The binder covers a patch of a bacterial DUF4440 domain-containing protein where a short stretch of helix lies between two loops. One loop presents a phenylalanine and a proline, the other a valine and a run of glycines. The binder is an 87-residue helical minibinder that meets this surface mainly with its third helix. All structures and binding effects described here are computed predictions, not measurements.

Target sequence: MTTNELDSAIEQSHAALAAILRGDPTLYQALYSDADDVTLGNPFGPYAHGRQKVDATVAGAASHYRDGEVTGIDLIANYVSDDLACIVEVERGRTKVGGGAELVPVALRVTSVFRLERGNWKLVHRHADPITAPRPAASVISE

Starting binder, the first lead: MDVYAYADLMSEAVEAGDYGRARRLMRQQLDESVAEIRASGGARDMIERKTDGVSYVLWILQQSFAEDPRAMAVIAELERLAKERLN

Substitutions always refer to the binder, and each mutant is built from and compared with the current lead.

## Mutant 1

In p.Val3Lys + p.Glu48Lys + p.Arg49Lys + p.Ile60Arg, Val3 grazes target Val97 and Gly98, while Glu48 has no steady partner. Arg49 hydrogen-bonds to the target's Gly99 backbone and lies against Gly99 and Ala101, and Ile60 rests on target Phe44. The model predicts severely impaired binding and finds no reliable pose. Added charge beside nonpolar groups may contribute, but no substitution can be singled out.

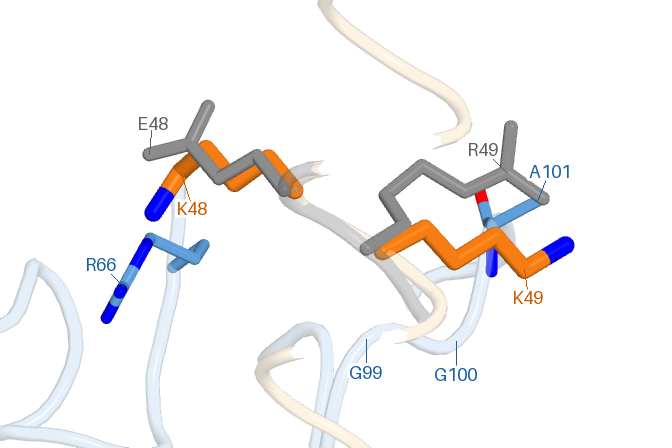
Substitutions p.Arg49Lys + p.Glu48Lys, overlaid on the lead's pose near target Arg66 and Gly99 to Ala101, with old side chains gray, new ones orange and target residues blue. These views use one predicted model apiece and draw its polar contacts as dashes; the text goes by what most predictions agree on, which may be fewer bonds.

## Mutant 2

The substitution p.Arg49Tyr replaces only the arginine that bonds to the target's glycine loop. Predicted binding is far down against the current lead, and placement becomes uncertain. A rigid aromatic ring probably cannot match the reach and hydrogen-bond donors that arginine offers an exposed backbone.

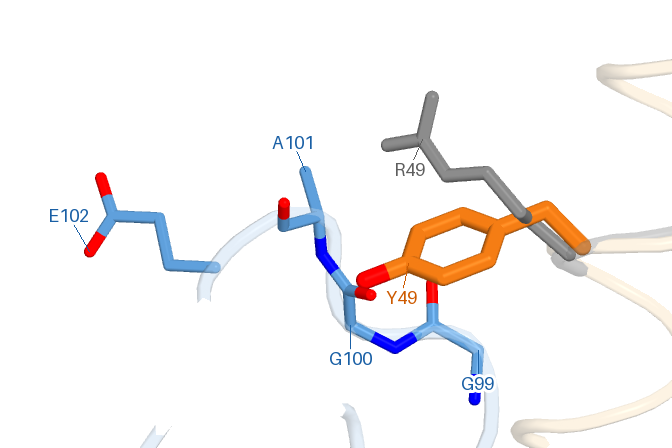
Substitution p.Arg49Tyr, overlaid on the lead's pose near target Gly99 to Glu102.

## Mutant 3

In p.Val74His, the altered residue sits in helix 4 and makes no steady target contact. Interaction with the target is predicted to be favoured, and this mutant becomes the current lead. His74 has no steady partner either, so contacts do not explain the gain.

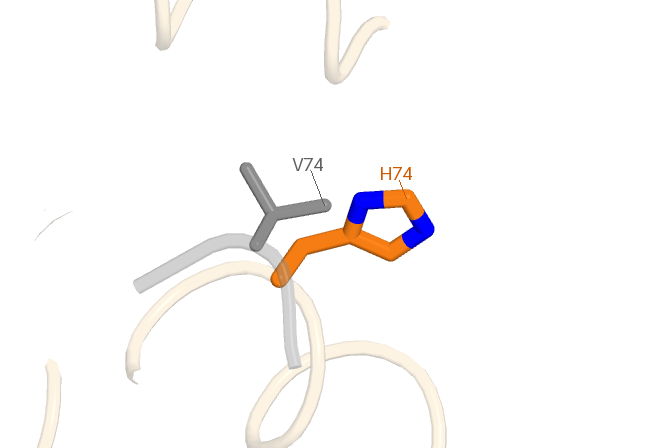
Substitution p.Val74His, with no target residue close enough to be drawn.

## Mutant 4

The substitution p.Ser55Leu alters a helix 3 serine that hydrogen-bonds to target His64. Modelled engagement wanes sharply, leaving no dependable pose. Leucine cannot make that bond, and its branched, nonpolar side chain may fit poorly beside the imidazole.

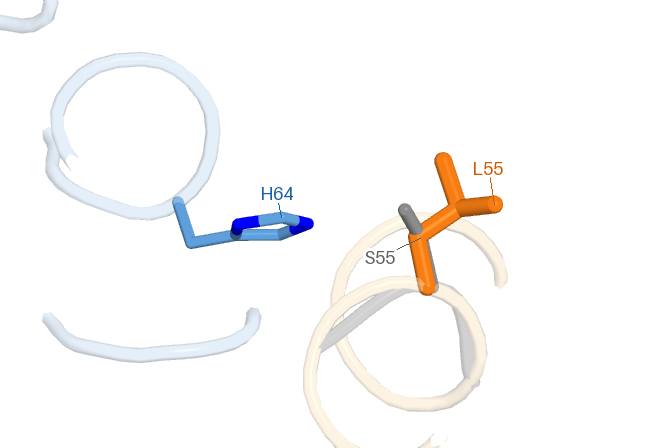
Substitution p.Ser55Leu, overlaid on the lead's pose beside target His64.

## Mutant 5

The set p.Asp52Tyr + p.Ser55Thr + p.Trp59Ala + p.Ile60Trp runs along helix 3. Asp52 forms a salt bridge with target Arg66, and Ser55 bonds to target His64. Trp59 covers the target's Phe44, Gly60, Ala61 and His64, with Ile60 also on Phe44. The complex is predicted to be much less stable, and its geometry is unresolved. Losing the salt bridge or relocating the large indole ring could each be costly.

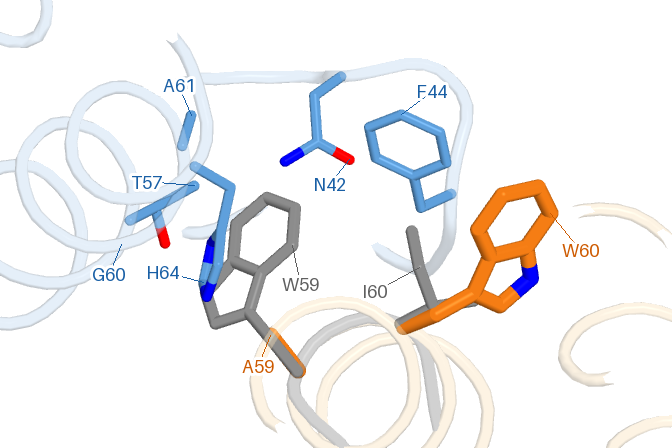
Substitutions p.Trp59Ala + p.Ile60Trp, overlaid on the lead's pose near target Phe44, Gly60, Ala61 and His64.

## Mutant 6

In p.Glu15Gln + p.Ser55Ala + p.Tyr56Arg + p.Glu67Leu, Glu15 lies near the like charge of target Glu143, and Glu67 rests on target Pro46. Ser55 and the Tyr56 backbone bond to target His64, and Tyr56 also nestles against His64, Val97 and Gly98. The predicted result is far poorer binding, without a credible pose. Trading an aromatic ring for a charge is one plausible cause among several.

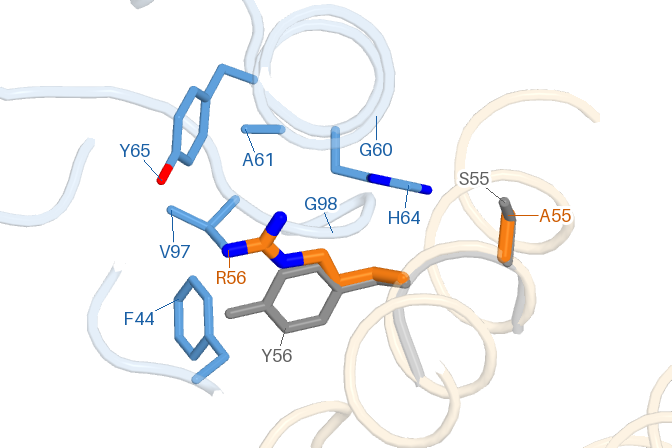
Substitutions p.Tyr56Arg + p.Ser55Ala, overlaid on the lead's pose near target His64, Val97 and Gly98.

## Mutant 7

The substitution p.Ser55Lys again replaces the serine bonded to target His64. The model indicates impaired binding. Lys55 only brushes the histidine, and the hydrogen bond is gone. Both lysine and leucine sacrifice that bond, but the flexible lysine may bend aside more easily, which would explain its smaller penalty.

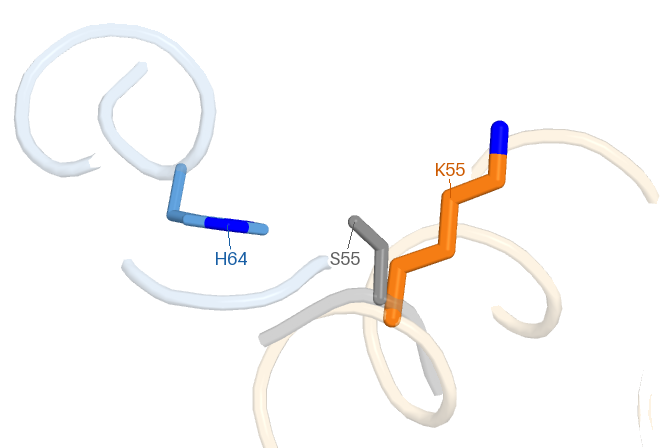
Substitution p.Ser55Lys beside target His64.

## Mutant 8

The set p.Asp52Glu + p.Tyr56Gln + p.Gln63Val + p.Ser64Asp changes the salt-bridge partner of target Arg66 and the ring against target His64, Val97 and Gly98. Gln63 hydrogen-bonds to target Asn42 and touches Phe44, while Ser64 bonds to the Phe44 backbone. Computed binding is far down against the current lead, and no pose can be trusted. Contacts with both target loops are disturbed together, so the cause cannot be localized.

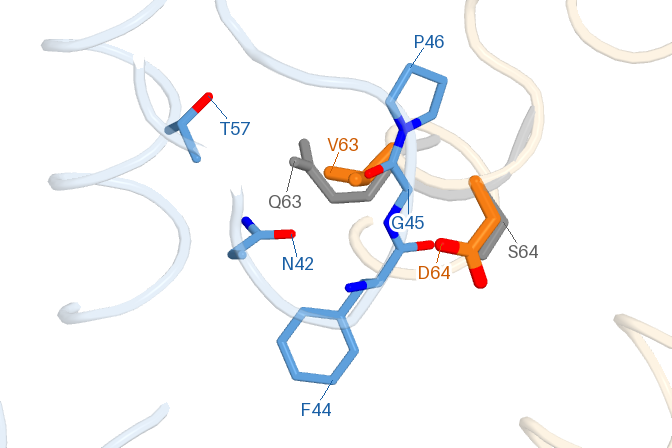
Substitutions p.Gln63Val + p.Ser64Asp, overlaid on the lead's pose near target Asn42, Phe44, Gly45 and Pro46.

## Mutant 9

The substitution p.Trp59Met alters the residue spanning target Phe44, Gly60, Ala61 and His64. Interaction is predicted to be strongly disfavoured, with no well-defined docking. Hydrophobicity alone therefore seems insufficient. Glycine and alanine leave a shallow area on the target helix, which a broad indole probably covers better than a slender methionine.

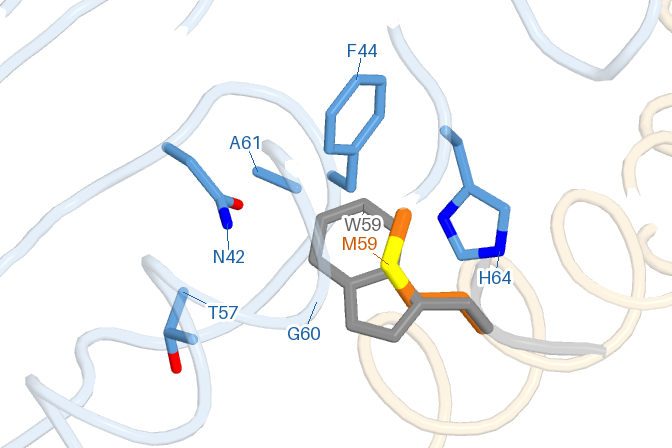
Substitution p.Trp59Met, overlaid on the lead's pose near target Phe44, Gly60, Ala61 and His64.

## Mutant 10

In p.Arg49Gln, the arginine bonded to the target's Gly99 backbone becomes a neutral amide. Predicted engagement wanes. Gln49 merely skims target Gly98, Gly99 and Ala101, without the hydrogen bond. Its flexibility may make it less disruptive than tyrosine, but it appears too short to replace arginine.

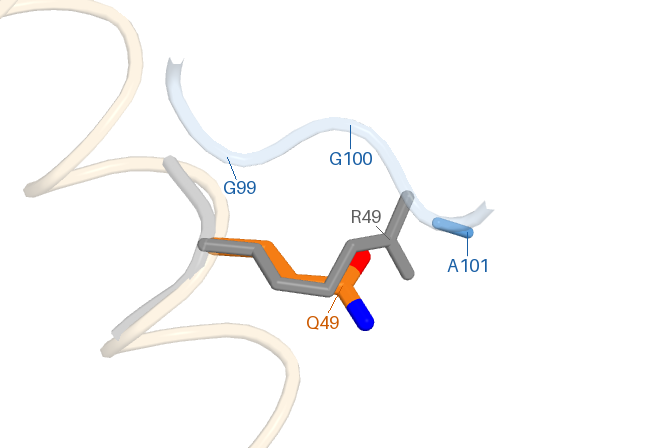
Substitution p.Arg49Gln beside target Gly99, Gly100 and Ala101.

## Mutant 11

The conservative set p.Tyr56Phe + p.Ile60Val + p.Glu67Asp + p.Ile75Val trims four side chains. Tyr56 contacts target His64, Val97 and Gly98, Ile60 meets Phe44, Glu67 meets Pro46, and Ile75 has no steady partner. The modelled complex is less stable. The new residues keep the same partners, but the bond from Ser55 to target His64 disappears. That loss or looser packing may contribute, although neither is isolated.

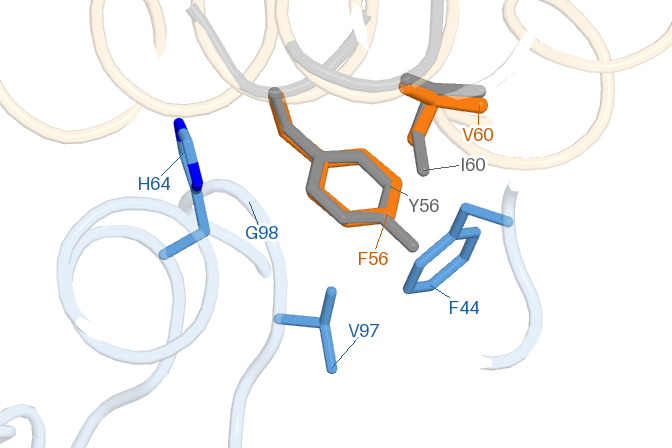
Substitutions p.Tyr56Phe + p.Ile60Val near target Phe44, His64, Val97 and Gly98.

## Mutant 12

The substitution p.Arg49Tyr returns, now in a lead carrying His74, where Arg49 still bonds to target Gly99 and touches Ala101. The prediction is again far poorer binding, with no settled pose. Agreement across two backgrounds supports the inference that this loop suits a long, flexible donor.

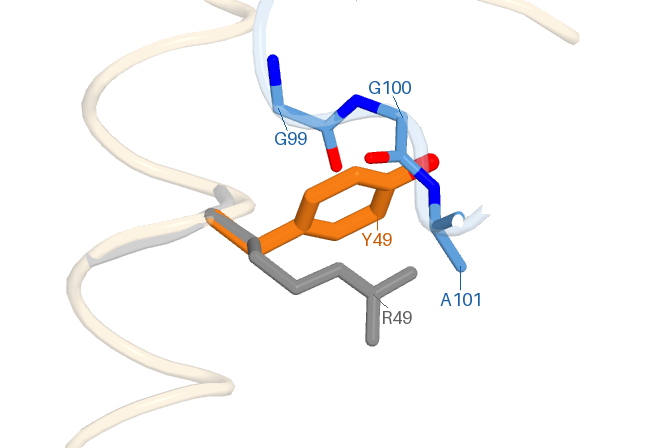
Substitution p.Arg49Tyr, overlaid on the lead's pose near target Gly99, Gly100 and Ala101.

## Mutant 13

In p.Asp2Asn + p.Tyr4Leu + p.Asp8Ser + p.Glu67Asp, neither N-terminal aspartate has a steady partner. Tyr4 in helix 1 leans on target Val97, and Glu67 on target Pro46. The model predicts improved binding, and all four substitutions pass into the current lead.

Leu4 and Asp67 keep their predecessors' partners, but the central contacts rearrange. Asp52 leaves target Arg66, hydrogen-bonds to His64 and the Gly99 backbone, and settles against Gly98. Ser55 and the Tyr56 backbone lose their bonds to target His64, so the serine's bond is dispensable in this arrangement. Leucine may suit the aliphatic Val97, and Asp52 may help by linking the target's helix and loop, but no single substitution can be credited.

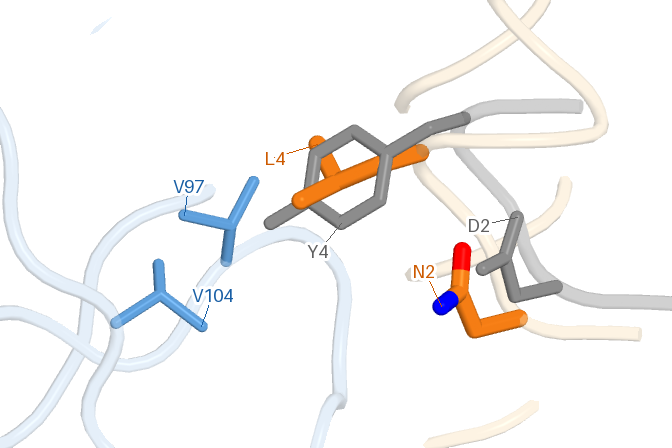
Substitutions p.Tyr4Leu + p.Asp2Asn near target Val97 and Val104.

## Mutant 14

The substitution p.Tyr56Glu replaces the ring lying against target His64, Val97 and Gly98. Predicted binding is far down against the current lead, and the model cannot place the binder with confidence. A carboxylate probably supplies too little nonpolar surface and is costly to shield from water. The arginine and glutamine mutants also lacked a reliable pose, whereas the phenylalanine mutant kept these contacts, although all three carried other changes.

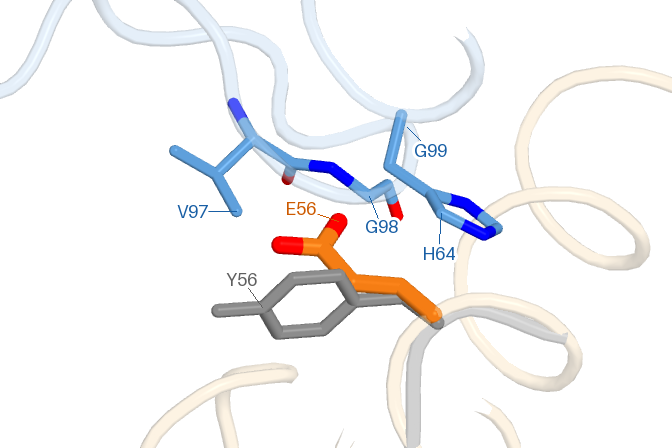
Substitution p.Tyr56Glu, overlaid on the lead's pose near target His64 and Val97 to Gly99.

## Mutant 15

In p.Glu15Gln + p.Arg44Glu + p.Asp45Glu + p.Glu84Arg, Glu15 lightly touches target Glu143. The other residues, in helices 3 and 4, have no steady target contact. Interaction is predicted to be favoured, and this mutant becomes the current lead. Gln15 still only grazes Glu143, and the others gain no partners. Relief of charge repulsion is possible, but the contacts do not establish it, and p.Glu15Gln is never tested alone.

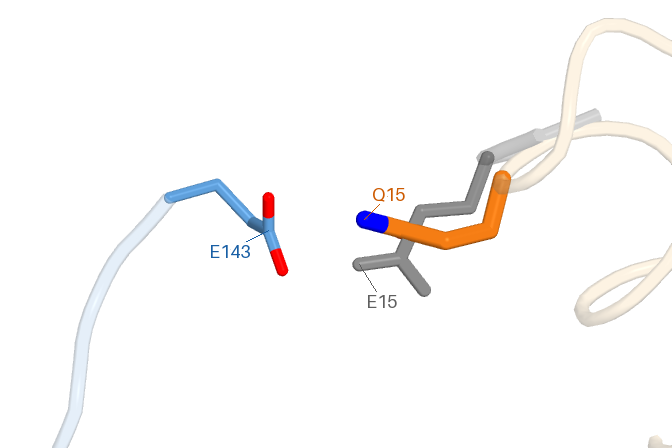
Substitution p.Glu15Gln beside target Glu143.

## Mutant 16

The substitution p.Gln63Asn shortens by one methylene the side chain that hydrogen-bonds to target Asn42. Modelled engagement wanes. Asn63 loses the bond and makes only glancing contact with target Asn42, Phe44, Gly45, Pro46 and Thr57. Because the amide is retained, reach is the likely limitation.

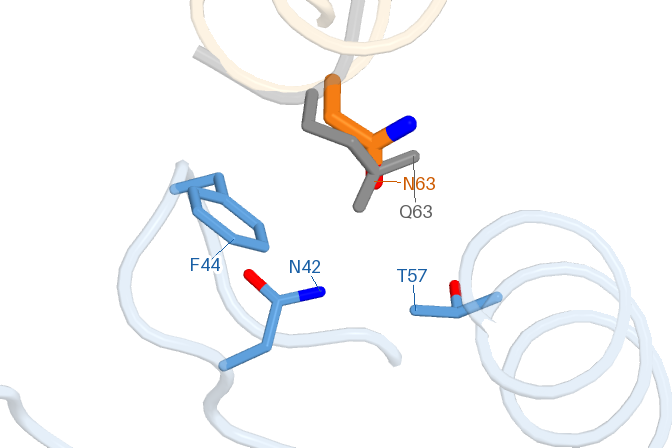
Substitution p.Gln63Asn near target Asn42, Phe44 and Thr57.

## The resulting design

The best design is mutant 15, which also carries the substitutions of mutants 3 and 13. It is predicted to bind far better than the starting binder, with a confidently modelled interface.

Final sequence: MNVLAYASLMSEAVQAGDYGRARRLMRQQLDESVAEIRASGGAEEMIERKTDGVSYVLWILQQSFADDPRAMAHIAELERLAKRRLN

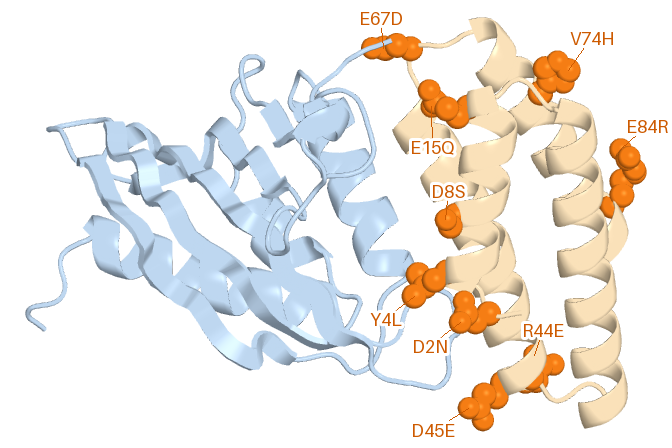
The final complex, with the target pale blue, the binder pale orange and side chains that differ from the start as orange spheres.

## What the target wants

The predictions favour an interface carried by helix 3, with aromatic side chains at its centre. Trp59 covers the target's Phe44, Gly60, Ala61 and His64, and Tyr56 lies between its His64, Val97 and Gly98. Nonpolar Ile60 adds contact with target Phe44, while Val3 and Leu4 meet target Gly98 and Val97.

Around this centre, the models favour polar groups with the appropriate reach. Arg49 bonds to the target's Gly99 backbone, Asp52 to His64 and Gly99, Gln63 to Asn42, and Ser64 to the Phe44 backbone. Gly53 makes a backbone bond with target Gly98, and Asp67 rests on target Pro46. Of these, only positions 49 and 63 are tested singly.

The single substitutions argue against tyrosine or glutamine at 49, leucine or lysine at 55, glutamate at 56, methionine at 59 and asparagine at 63. The predicted gains all come from mutants that preserve the contact residues of helix 3 and alter the periphery.